Interface edits in a minibinder against bacterial KorC

The target is the bacterial 2-oxoglutarate synthase subunit KorC: MKPQQDLDRFEIRFSGLGGQGIITLGRVMGQGLALGHGYNVTQTQSYGPEARGGSSRCDLVISSESISYPKAESLDILVALSQEACNAYYPYLKPGGILILESDLVPQPPTNRFLGLAYTKLAKEKVGIVQAMNTVVLGSLSFLLPFINQATMRKSLESSLPAKIRAVNTKAFNLGHRLAKKEWGMDAGDVWSIDS

The starting design is an 86-residue minibinder: DDDDDDARDRLIRRFLPAQDKFDELAEKAAKAMRASGFSPDWQLTPRTHFRPRPDGGPEIAIEFRFSFPYAKKDDLEKLIDIFDAL

This is the structural model for those sequences.
Amino acid sequence: MKPQQDLDRFEIRFSGLGGQGIITLGRVMGQGLALGHGYNVTQTQSYGPEARGGSSRCDLVISSESISYPKAESLDILVALSQEACNAYYPYLKPGGILILESDLVPQPPTNRFLGLAYTKLAKEKVGIVQAMNTVVLGSLSFLLPFINQATMRKSLESSLPAKIRAVNTKAFNLGHRLAKKEWGMDAGDVWSIDS
Amino acid sequence: DDDDDDARDRLIRRFLPAQDKFDELAEKAAKAMRASGFSPDWQLTPRTHFRPRPDGGPEIAIEFRFSFPYAKKDDLEKLIDIFDAL
Repeated sequence: MKPQQDLDRFEIRFSGLGGQGIITLGRVMGQGLALGHGYNVTQTQSYGPEARGGSSRCDLVISSESISYPKAESLDILVALSQEACNAYYPYLKPGGILILESDLVPQPPTNRFLGLAYTKLAKEKVGIVQAMNTVVLGSLSFLLPFINQATMRKSLESSLPAKIRAVNTKAFNLGHRLAKKEWGMDAGDVWSIDS
Repeated sequence: DDDDDDARDRLIRRFLPAQDKFDELAEKAAKAMRASGFSPDWQLTPRTHFRPRPDGGPEIAIEFRFSFPYAKKDDLEKLIDIFDAL
């Protein structure tokens, strides 16, 4: 399988609290980018001597070329779904990188330059199950990132899920994409011009 | 193409349960390390690599990387006990 397009090394960190589905989010997106889009992908988790309360993370390194250095050290995107995660990982975001926040759970962003949605509230109130918040995030990334094909990523998500929860997560994905387009769409070109 | 989509769907469905087990083992190992009192600063870094191939599904590599500075005999014995119990 060949990559869908040329993509220079791209680094994403998903971060938040335990129970927000961070590992699942990184796994589903990584599988979709590799198996659905044909990119080289390295998915990494990290554990150490302290079970630091609250912070969970999953890193993706993505490229159309071989990945010789698997560690994410200079992030193009940081997804922070909690204030603690945002505080811990913001220093690794590139100066031109994109900060994506859970807007209700990160009340003190470290910069006024970020993208946000109330992912927890949206999952609970619009989708009907708070556990789908990570899928709302995936949907919003499928809009934001030009190397993600929405239909391909949605199919990869659906293939990764038990039938019982597939429909609700498809709804969450579509909601995330639609709201990102609605709320970030007028600024999407500006966001990418800043990153380049 | 429907055939490519079906093959991709089957591949994802086949690997997801295995990746869940891998993640579970990594967390179990980390908890055991913390409970053991292993004193050297350590890091466990589970990784999954997807590398596309021209004629098939991607090569998939799964690794644990466990690293620590020099450890004394007592700490190494704790490490052995941990791995024996996993």

All structures and binding outcomes here are computational estimates, not measurements. The binder's first strand pairs with the target strand running from Val41 to Tyr47. The binder's first helix lies across target Arg27, Leu35 and Ser159 and reaches the target loop around Pro49. Each mutant is built on the running best, initially the starting design.

L44R/R47F/P52I changes three binder strand residues: Leu44 pairs with target Tyr47, Arg47 touches target Thr42, Thr44 and Pro70, and Pro52 meets target Tyr39 and Asn40. Once these edits are made, the binder is predicted to grip far more loosely. No reliable bound arrangement emerges, so the cause stays open.

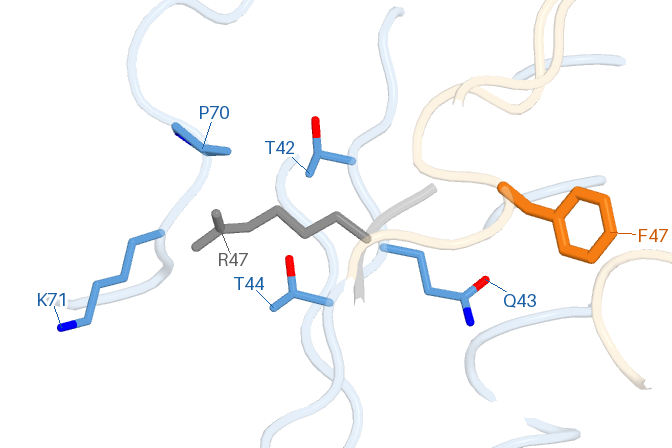
R47F, laid onto the earlier design's pose near target Thr42, Thr44 and Pro70, with the old side chain gray, the new one orange and target residues blue. The close-ups each come from a single predicted structure, whose polar contacts are dashed; the text follows the consensus of the predictions, so the two can differ.

F50S replaces a ring resting against target Ala34, Leu35 and Val41. Placed in the running best, it shifts predicted binding unfavorably. Serine keeps the backbone hydrogen bond to target Val41 but none of the packing, suggesting that this hydrophobic patch needs covering.

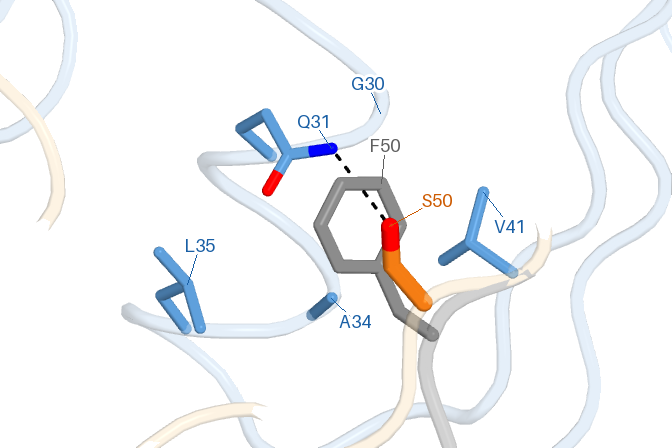
F50S beside target Ala34, Leu35 and Val41.

I12A shortens a helix side chain touching target Leu35, Ser156, Ser159 and Ser160. The mutant is predicted to bind about the same and is not kept. Alanine only grazes target Leu35, so the larger side chain seems dispensable.

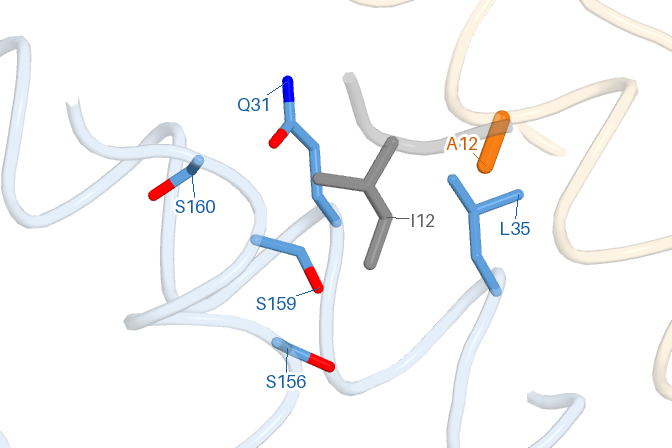
I12A beside target Leu35, Ser156, Ser159 and Ser160.

Consider W42L, which replaces a binder loop residue lying against target Tyr47, Gly48 and Pro49. It greatly worsens modelled binding. The mutant cannot be placed on the target with confidence; perhaps leucine lacks the broad, flat surface this loop requires.

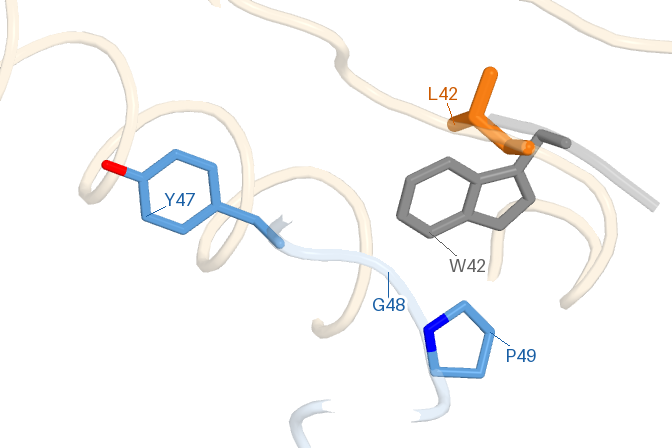
W42L beside target Tyr47, Gly48 and Pro49.

P46A removes a strand proline that pairs with target Gln45 and touches target Tyr47. With this edit, the binder is expected to grip more tightly, and it becomes the running best. Alanine keeps the backbone pairing, while binder Asp23 gains contacts with target Ile23 and Gln43. Proline suits strands poorly, so its removal may let the interface settle.

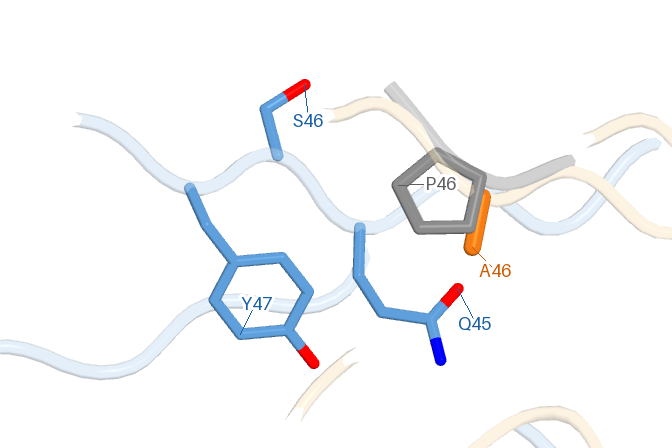
P46A beside target Gln45, Ser46 and Tyr47.

D41F alters a loop residue that only brushes target Pro49. It leaves predicted binding where it was and is set aside. The ring also merely skims that proline, apparently too peripheral to bury useful surface.

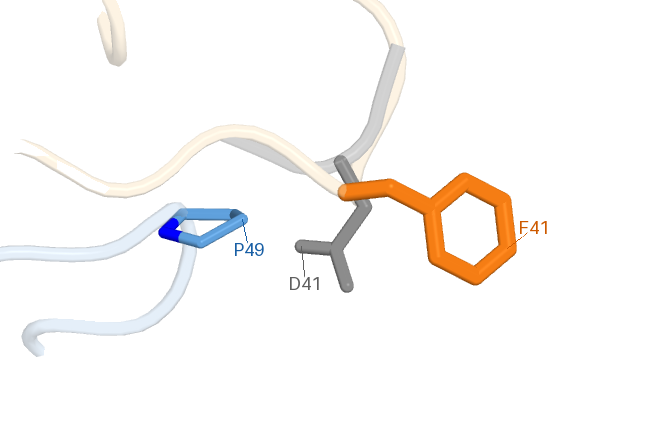
D41F near target Pro49.

In I12W/D23N/L44H, the original binder Ile12 touches target Leu35, and binder Leu44 pairs with target Tyr47. Binder Asp23 forms a salt bridge with target Arg27 and hydrogen bonds with target Gln43 and Gln45. The mutant is predicted to bind far worse. Tryptophan and histidine keep their predecessors' contacts, whereas asparagine loses the polar network. That loss is a plausible cause, although no mutant isolates it.

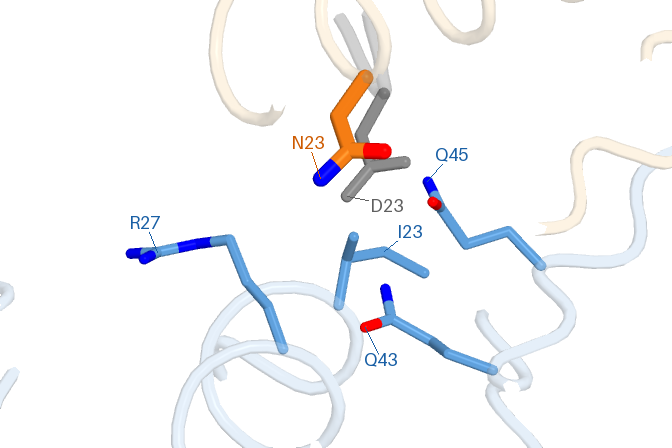
D23N beside target Ile23, Arg27, Gln43 and Gln45.

Consider D20G/R34T/H49M. Binder Asp20 forms a salt bridge with target Arg27, binder Arg34 reaches target Gly48 and Pro49, and binder His49 hydrogen-bonds to target Thr42. The combination leaves modelled binding about level and is not kept. The salt bridge, loop contacts and hydrogen bond disappear. They may be minor, or offset by new bonds from binder Arg8 to the target backbone at Ala34 and Tyr39.

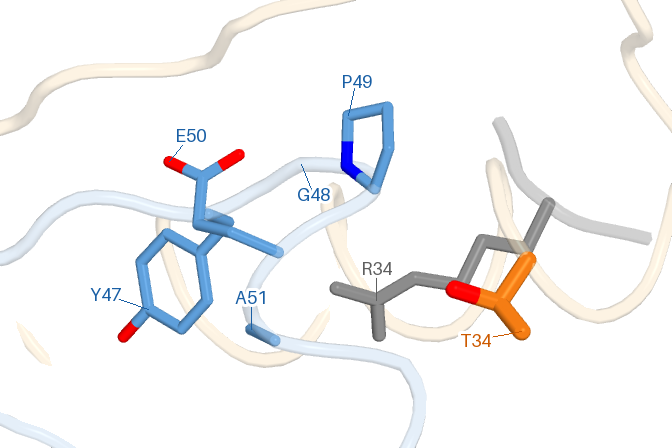
R34T beside target Gly48, Pro49, Glu50 and Ala51.

H49T replaces the strand histidine that touches and hydrogen-bonds to target Thr42. Once it is made, the binder is expected to grip about as tightly, and the running best stands. Threonine preserves the hydrogen bond, so the ring appears unnecessary.

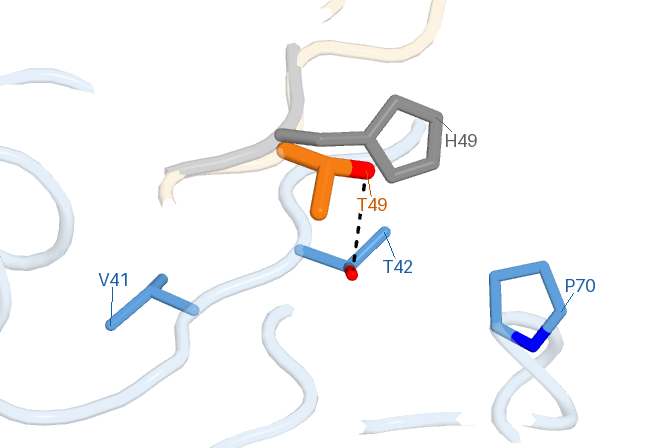
H49T beside target Val41, Thr42 and Pro70.

T48S removes a methyl group from the residue paired with target Gln43. The edit shifts computed binding unfavorably. The pairing survives, but binder Phe50 loses its packing against target Leu35 and Val41. Threonine's branched side chain favors strands and may steady this segment, though the contacts alone do not establish that.

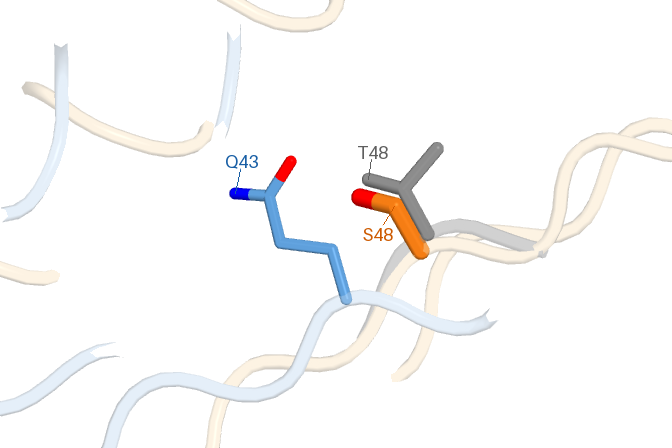
T48S beside target Gln43.

D20V/F50W/P52R changes the binder's Asp20, salt-bridged to target Arg27; its Phe50, on the hydrophobic patch; and its Pro52, against target Tyr39 and Asn40. The mutant is predicted to bind better and becomes the running best. Valine still touches target Arg27, and tryptophan covers the patch while also reaching target Gln31. Binder Arg52 meets target Pro3 and hydrogen-bonds to target Gly38 and Asn40. Wider aromatic coverage and a better anchored strand end may both help, but their contributions cannot be separated.

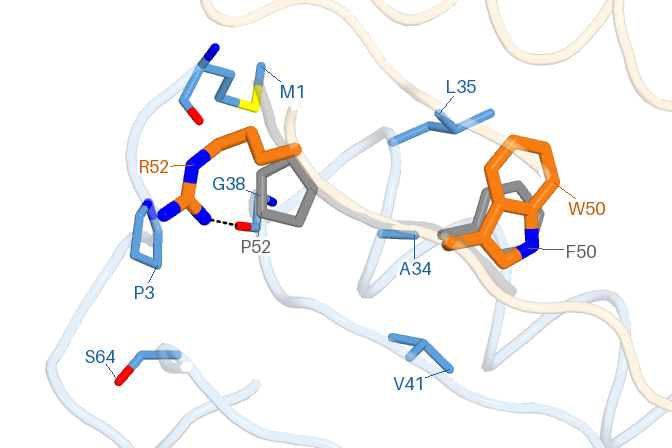
F50W and P52R near target Pro3, Ala34, Leu35, Gly38 and Val41.

Consider D84K, a charge reversal in the binder's second helix at a position without lasting target contact. It leaves predicted binding essentially alone and is not adopted. Lysine likewise stays clear of the target, which probably explains the indifference.

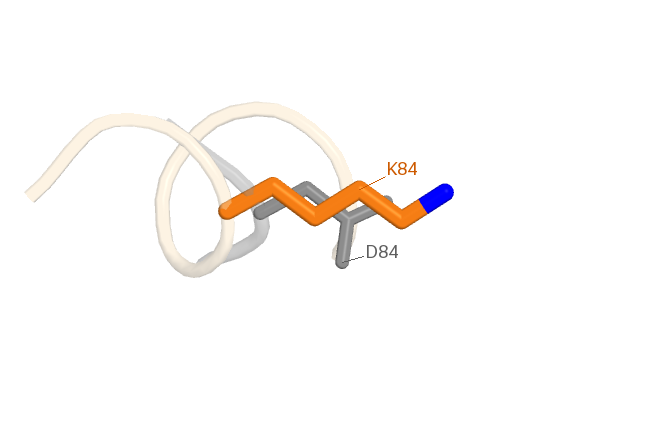
D84K, with no target residue close enough to be drawn.

R13Q/L16I/R47Q changes the binder's Arg13, near the similarly charged target Arg166; its Leu16, against target Ser160; and its Arg47, on target Thr44 and Pro70. With these edits, the predicted grip is about as tight, and the running best stands. Binder Gln47 reproduces the arginine's contacts, and binder Ile16 adds target Gln31. Any relief of charge repulsion seems small or is offset by contacts lost earlier in the helix.

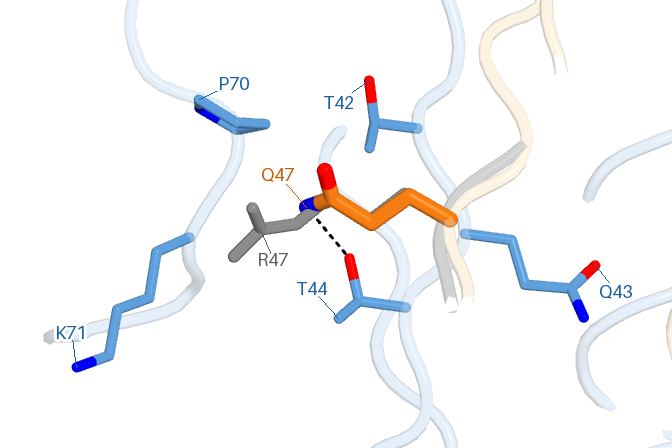
R47Q beside target Thr42, Thr44 and Pro70.

Q43T alters a binder strand residue in glancing contact with target Ser46 and Tyr47. Placed in the running best, it moves modelled binding unfavorably. Threonine brushes only target Tyr47, and binder Arg8, Asp9 and Ile12 lose contacts far from the edit. The local contacts offer no clear explanation.

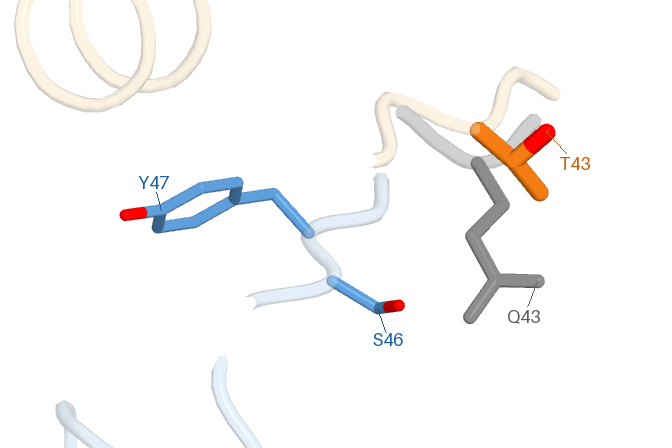
Q43T beside target Ser46 and Tyr47.

W42I/R47W/W50M replaces the binder's Trp42, on target Gly48 and Pro49; its Arg47, on target Thr44 and Pro70; and its Trp50, on the hydrophobic patch. The mutant is predicted to bind far worse. Binder Trp47 retains the arginine's contacts, but isoleucine scarcely reaches target Pro49, and methionine gives up target Ala34 and Leu35 while gaining Gly30. Losing both original rings is the likely cost, with neither edit singled out.

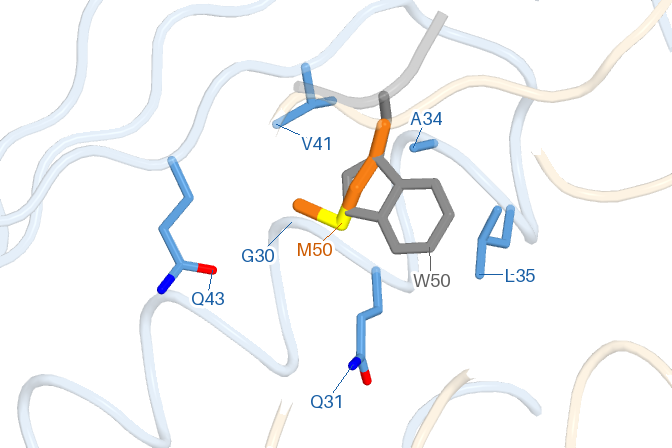
W50M beside target Gly30, Gln31, Ala34, Leu35 and Val41.

Consider T45G/W50R/R51V. Binder Thr45 lightly touches target Thr44 through Ser46, binder Trp50 covers the hydrophobic patch, and binder Arg51 grazes target Asn40. The combination greatly worsens predicted binding, and no dependable complex emerges. A charge on the nonpolar patch and a flexible glycine in the paired strand could each contribute.

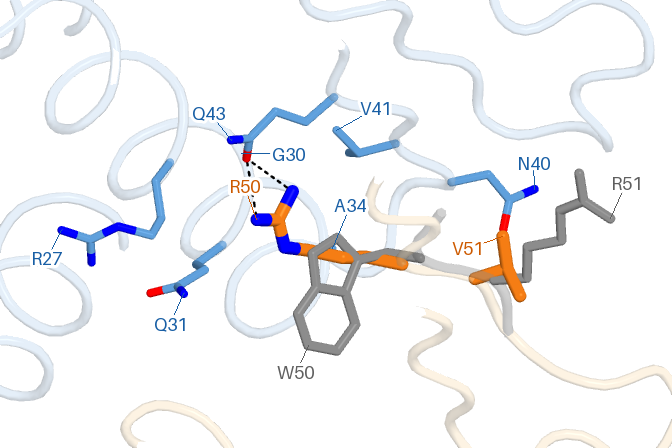
W50R and R51V near target Gln31, Ala34, Asn40 and Val41.

The best design overall carries D20V/P46A/F50W/P52R and is predicted to bind far better than the start, with a confidently modelled interface: DDDDDDARDRLIRRFLPAQVKFDELAEKAAKAMRASGFSPDWQLTARTHWRRRPDGGPEIAIEFRFSFPYAKKDDLEKLIDIFDAL

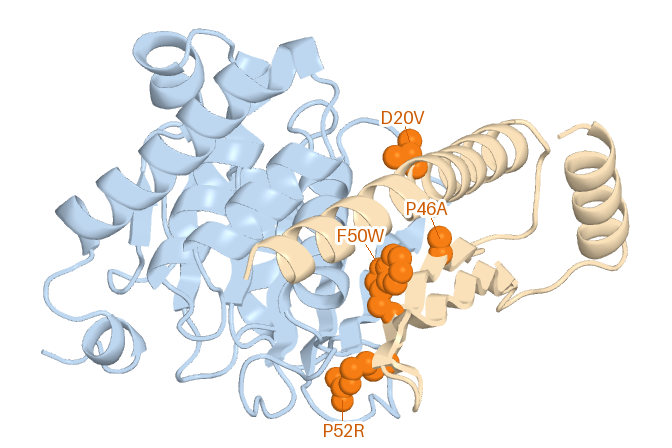
The final complex, with the target pale blue, the binder pale orange and side chains that differ from the start as orange spheres.

The predictions favor a binder strand that pairs with target Val41 through Tyr47 using positions 44, 46, 48 and 50, with alanine over proline at 46 and threonine over serine at 48. They also favor a large aromatic near each end: binder Trp42 against target Gly48 and Pro49, and tryptophan or phenylalanine at binder position 50 over target Ala34, Leu35 and Val41. On the weaker evidence of combined edits, they favor binder Asp23 facing target Arg27, Gln43 and Gln45, and binder Arg52 beside target Gly38 and Asn40.

Binder positions 12, 41, 49 and 84 each tolerate a single substitution without predicted gain. The changes to avoid are replacing either aromatic anchor with a small, aliphatic or charged side chain, exchanging binder Gln43 for threonine and, more tentatively, neutralizing binder Asp23 or replacing binder Leu44 with a polar residue.